Scientist: The target is a bacterial HTH hxlR-type domain-containing protein, possibly just one domain of it: MAGNKFQTQDMMARCVPMTSVQAVLGGKWKILILWYIAFYKVQRFGQLMRRLDGITQSSLTKQLRELEQDGFLHREIYKEIPPKVEYSLTELGQSFTPILNQMMIWSEAHLCPPDYINPFGEDRTLPE

The starting binder is a nanobody: EVQLVESGGGLVQAGGSLRLSCVASGIDISNDYLAWYRQPPGNERDWVATIDGGDTEYADSVKGRFTVSRDNAKNTLYLQMNSLEPEDTATYYCWDVTVEIWGQGTLVTVSS

Structure prediction before any mutation:
Amino acid sequence: MAGNKFQTQDMMARCVPMTSVQAVLGGKWKILILWYIAFYKVQRFGQLMRRLDGITQSSLTKQLRELEQDGFLHREIYKEIPPKVEYSLTELGQSFTPILNQMMIWSEAHLCPPDYINPFGEDRTLPE
Amino acid sequence: EVQLVESGGGLVQAGGSLRLSCVASGIDISNDYLAWYRQPPGNERDWVATIDGGDTEYADSVKGRFTVSRDNAKNTLYLQMNSLEPEDTATYYCWDVTVEIWGQGTLVTVSS
């Protein structure tokens, strides 16, 4: 009857919100991948390879698979020649865009040189 | 380096069978969307079959005769071709959607 009831606090300690964010979005590439897909609406693998300076093909493959598995990306497959796959944000991925906007604005203010000019101009924010 | 290498093609009589293999290296294809295409001599490349997880689809011209499968332990995609017809003569290519790479192809010739 009372078998594992004292285990409830250990289960709650496993779900720490910021640890969860780090686990699903941490690393060098995932936030940037989400930004480009959010900004351009739809991206193919080759387009992301060109945007993500220094990423390897195997790394991008891994990042995209993890983002899809974690529910942030939708992968759509088209049976044309050559076959085409497009990545877009899911509803969960879209819900993260206000946070991405704040990260971009903060970075622009604090991490960029004073004479920096954003190449996206006034359209640099993601749609809500 | 990511590569897809097809093998198993050859000359076979009409009514015969062949099993094609596509071995991937440099990536794990276990959950990828994978396809077989073929290019008959003097013609454009045509879709043959697709596998996505446990779901398979086939071109009407090969339904019931061809079976696509994969062996995740060997990182290999297969195409079992039964009841072959001379119209199946083509170079057969595998395609991995994730890395946007064709294999080199393997030639299948079906004699009447």

Where is the site?

Colleague: It spans target helix residues F45, G46, Q57, S58, T61 and R65, strand residues R75, I77, Y78, K84, V85 and Y87, and loop residues R44, K79, I81, P82 and P83. Numbering runs sequentially along each chain, with no antibody scheme. All structures and binding outcomes here are computer predictions, not measurements.

Scientist: What does Y33K do in the binder's CDR1?

Colleague: The starting design has no reliable docking position, so Y33's partners are unknown. Lysine is predicted to impair binding. Losing the aromatic ring may be the cost.

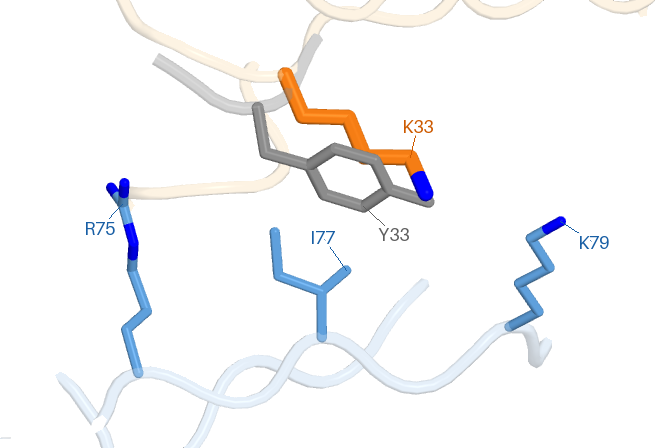
Y33K near target R75, I77 and K79, with the old side chain gray, the new one orange and target residues blue. These views use one predicted model apiece and draw its polar contacts as dashes; the text follows the consensus of the predictions, so the two can differ.

Scientist: And the opposite charge, Y33D?

Colleague: That is also predicted to impair binding, and the pose stays uncertain. Neither charge seems to substitute for tyrosine.

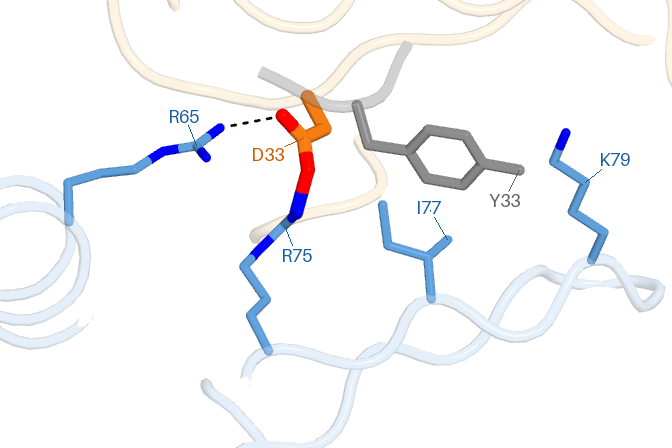
Y33D with target R65, R75, I77 and K79.

Scientist: What about I101Q in CDR3?

Colleague: Predicted binding is essentially unchanged, so the starting design remains the current lead. Neither the hydrophobic nor the polar residue gives a pose worth interpreting.

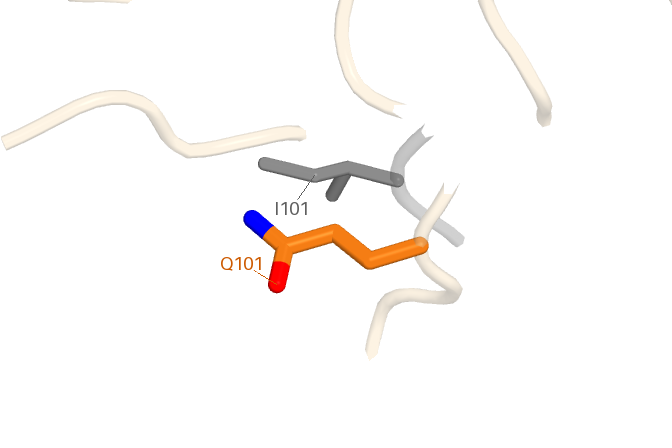
I101Q, with the old binder overlaid on the new pose and no target residue near enough to draw.

Scientist: How does D32S fare in CDR1?

Colleague: This candidate is predicted to impair binding. The negative charge may matter near such a basic site, though there are no dependable contacts to check.

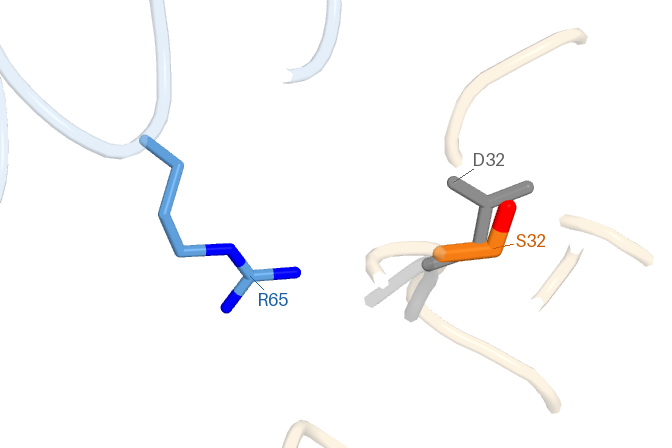
D32S beside target R65, with the old binder overlaid on the new pose.

Scientist: What happens with Y33R?

Colleague: Arginine is predicted to impair binding, with placement still unresolved. Its flat, charged tip apparently cannot stand in for the ring.

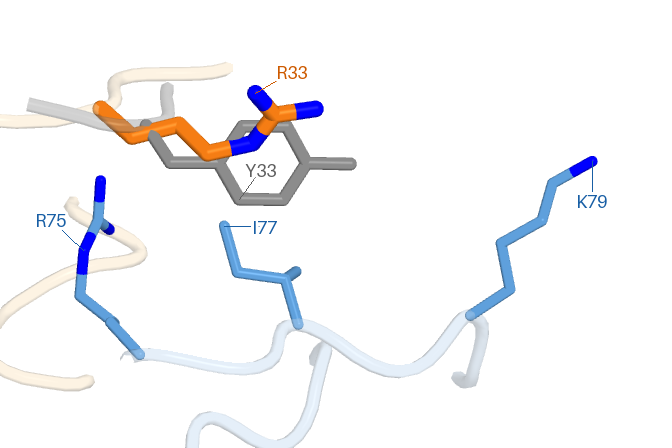
Y33R with target R75, I77 and K79.

Scientist: And E100V, trading a CDR3 acid for a small hydrophobe?

Colleague: It makes little difference to predicted binding and is not kept. The docking remains too uncertain to say why.

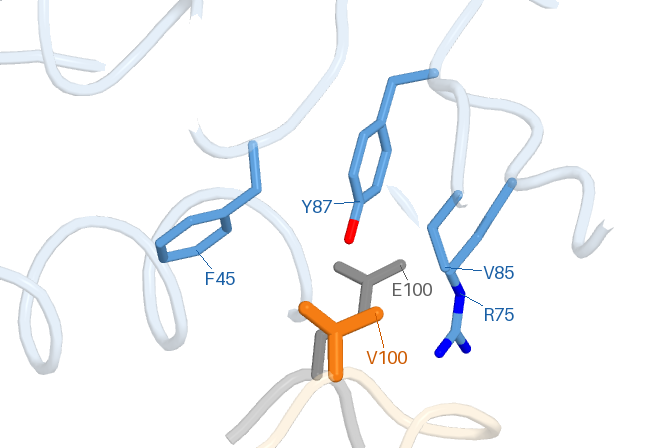
E100V near target F45, R75, V85 and Y87, with the old binder overlaid on the new pose.

Scientist: What about Y33M?

Colleague: Methionine is predicted to impair binding, again without a settled pose. Hydrophobicity alone seems insufficient here, which points toward tyrosine's shape.

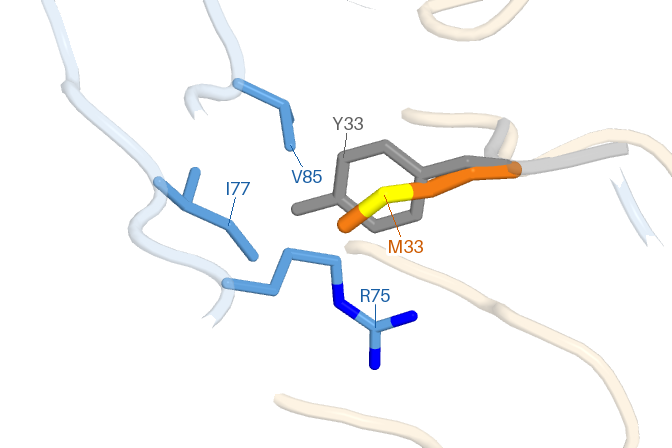
Y33M near target R75, I77 and V85, with the old binder overlaid on the new pose.

Scientist: What does G54D do in CDR2?

Colleague: The glycine has no assignable partners. Aspartate is predicted to improve binding greatly, and this candidate becomes the current lead. The nanobody now has a defined pose, yet D54 makes no consistent target contact, so contacts don't explain the gain. It might restrict the loop's flexibility or complement the site's positive charge from a distance.

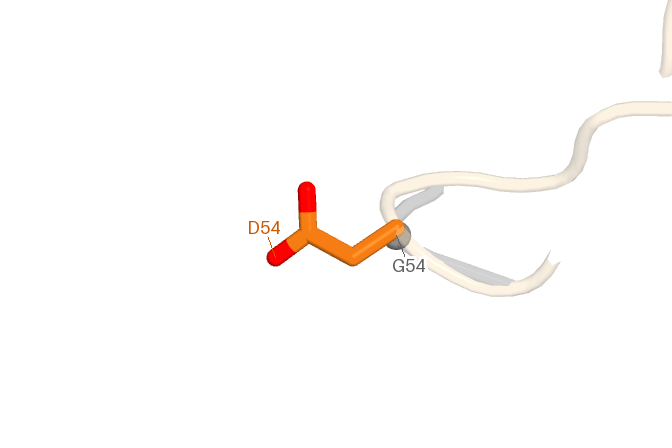
G54D, with the old binder overlaid on the new pose and no target residue near enough to draw.

Scientist: With G54D carried forward, what about D32E?

Colleague: In the current lead, D32 forms a salt bridge with target R65. Glutamate is predicted to impair binding severely, and the pose becomes unreliable again. Serine removes the charge and glutamate only extends it, so this position probably needs both the acid and its short reach.

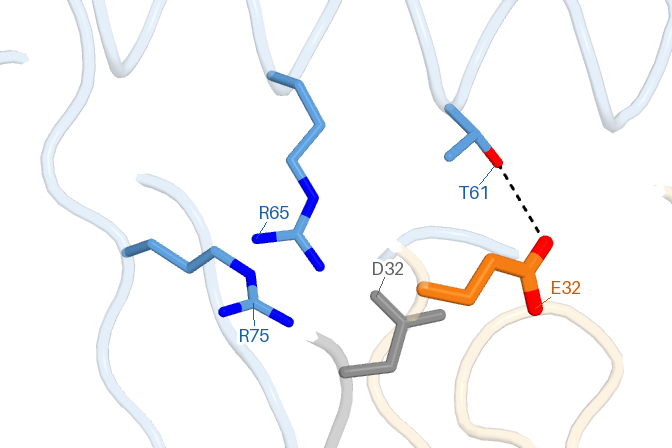
D32E with target T61, R65 and R75.

Scientist: And D52Y in CDR2?

Colleague: D52 lies against target K79 and forms a salt bridge with it. The mutation is predicted to improve binding and joins G54D in the current lead. Y52 rests on target I77 instead, while binder I27 loses contact with target S58. Covering a hydrophobic side chain may be worth more than the salt bridge, whose charges must compete with water.

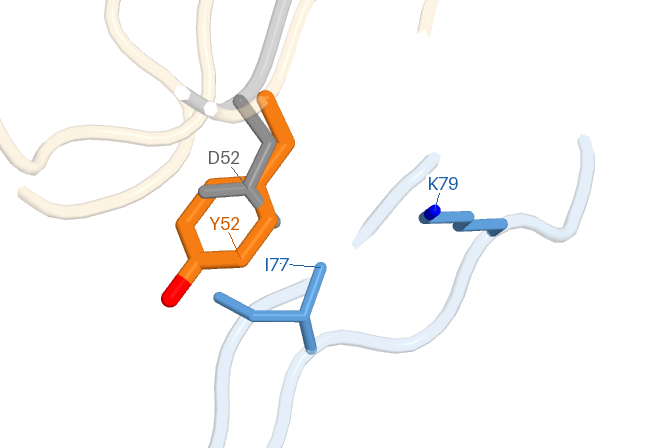
D52Y with target I77 and K79.

Scientist: What does Y33S do in that background?

Colleague: Here Y33 nestles among target I77, K79, P83 and V85. Serine is predicted to impair binding sharply. Of those partners it keeps only I77, and binder W95 loses target P83. Binder Y52 gains contact with target K79 and binder T98 hydrogen-bonds to target R75, without making up the loss. The ring probably fills this patch in a way none of its replacements can.

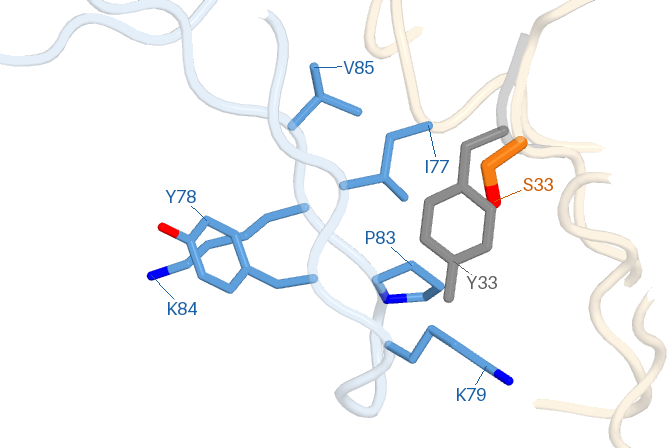
Y33S with target I77, Y78, K79, P83, K84 and V85.

Scientist: How about W95M in CDR3?

Colleague: W95 sits against target P83. This mutation is predicted to impair binding heavily. Methionine finds no lasting target contact, suggesting that the proline needs a broad aromatic face to lean on.

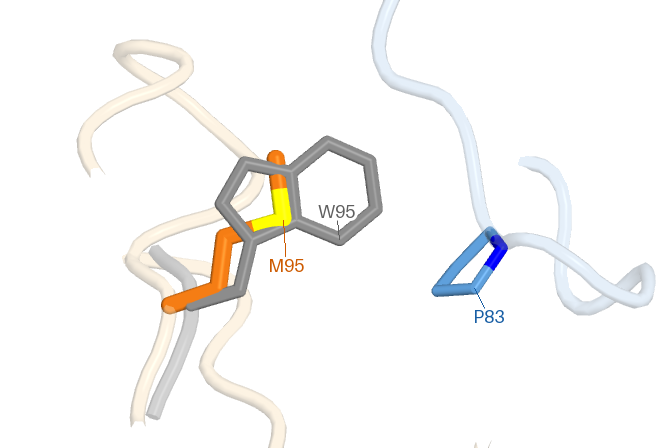
W95M with target P83.

Scientist: And E100Q?

Colleague: E100 touches target R44 and F45, forms a salt bridge with that arginine and hydrogen-bonds to the backbone of target G46. Glutamine is predicted to impair binding greatly, leaving no trustworthy pose. Its size is similar, so the lost charge is the likely cause. E100V may have little effect because the starting design has no settled interface to disrupt.

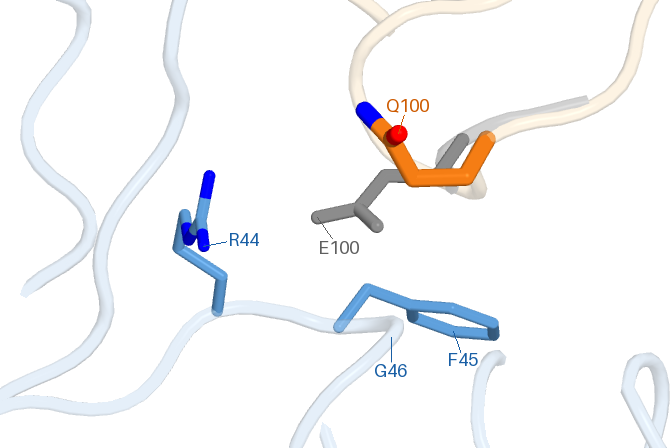
E100Q with target R44, F45 and G46.

Scientist: Next door, what does V99I do?

Colleague: V99 contacts target F45 and T61. Isoleucine is predicted to improve binding, so the current lead becomes D52Y+G54D+V99I. I99 keeps only target F45, so the gain isn't evident from its partners. The extra carbon may fit that ring more snugly.

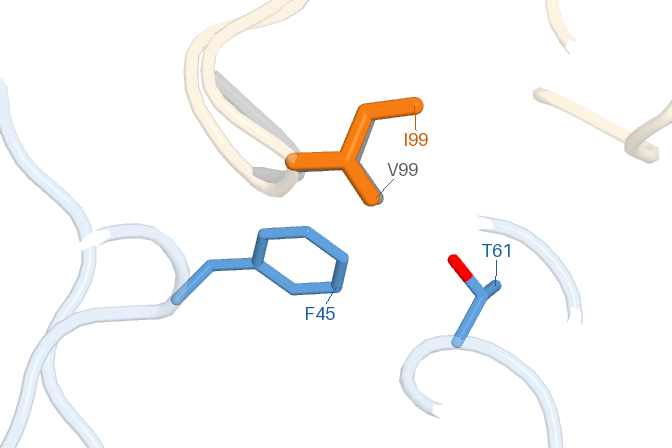
V99I with target F45 and T61.

Scientist: And I99A from there?

Colleague: Replacing the isoleucine on target F45 is predicted to impair binding strongly. Alanine only grazes target F45, Q57 and T61. Binder V2, T98 and E100 also lose their packing against target S58, V85 and R44, respectively. Bulk here probably helps seat the surrounding interface.

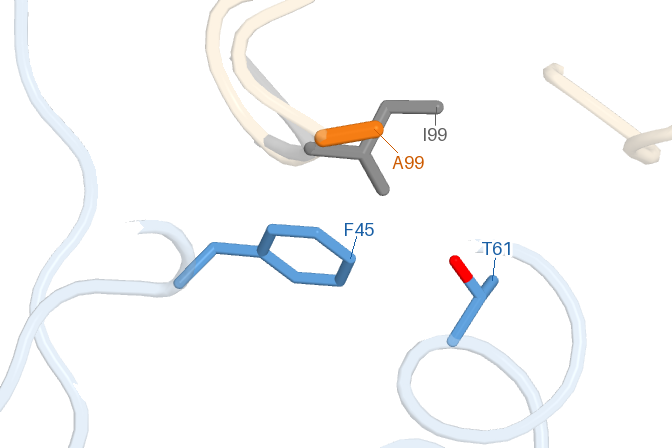
I99A with target F45 and T61.

Scientist: What about T50L in CDR2?

Colleague: T50 just brushes target P83. Leucine is predicted to impair binding by a wide margin. It does press against that proline, and binder I27 regains target S58, but binder E100 loses target F45. The larger side chain may nudge the nanobody out of its preferred position.

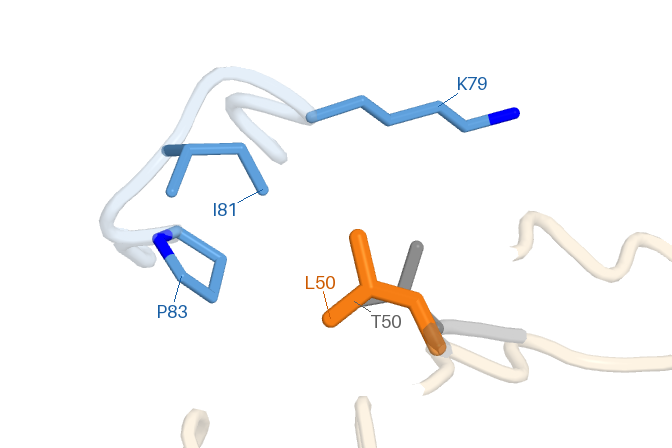
T50L with target K79, I81 and P83.

Scientist: Which design comes out best overall?

Colleague: D52Y+G54D+V99I, which has a confidently modelled interface and is predicted to bind far better than the start: EVQLVESGGGLVQAGGSLRLSCVASGIDISNDYLAWYRQPPGNERDWVATIYGDDTEYADSVKGRFTVSRDNAKNTLYLQMNSLEPEDTATYYCWDVTIEIWGQGTLVTVSS

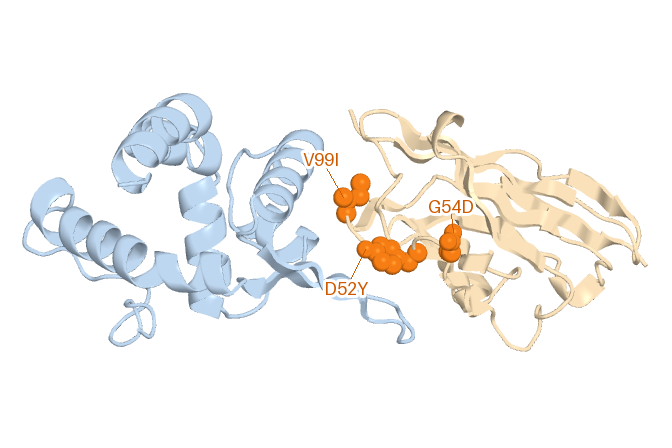
The final complex, with the target pale blue, the binder pale orange and the side chains that differ from the start as orange spheres.

Scientist: So what does this target want from a binder?

Colleague: The predictions favor aromatics over the target's I77, P83 and V85 patch, supplied by binder Y33, Y52 and W95, and a branched hydrophobe, binder I99, on target F45. They also favor precisely placed acids, with binder D32 at target R65 and binder E100 at target R44. Aspartate is strongly preferred to glycine at binder position 54, apparently for indirect reasons.

In the final model, binder W47 also meets target I81, binder D55 pairs with target K79, and binder V97 lies along target P83 to V85, though no candidate tests these.

The predictions argue against removing the binder's rings at 33 and 95, neutralizing its acids at 32 and 100, lengthening 32, shrinking 99 or enlarging 50 to leucine.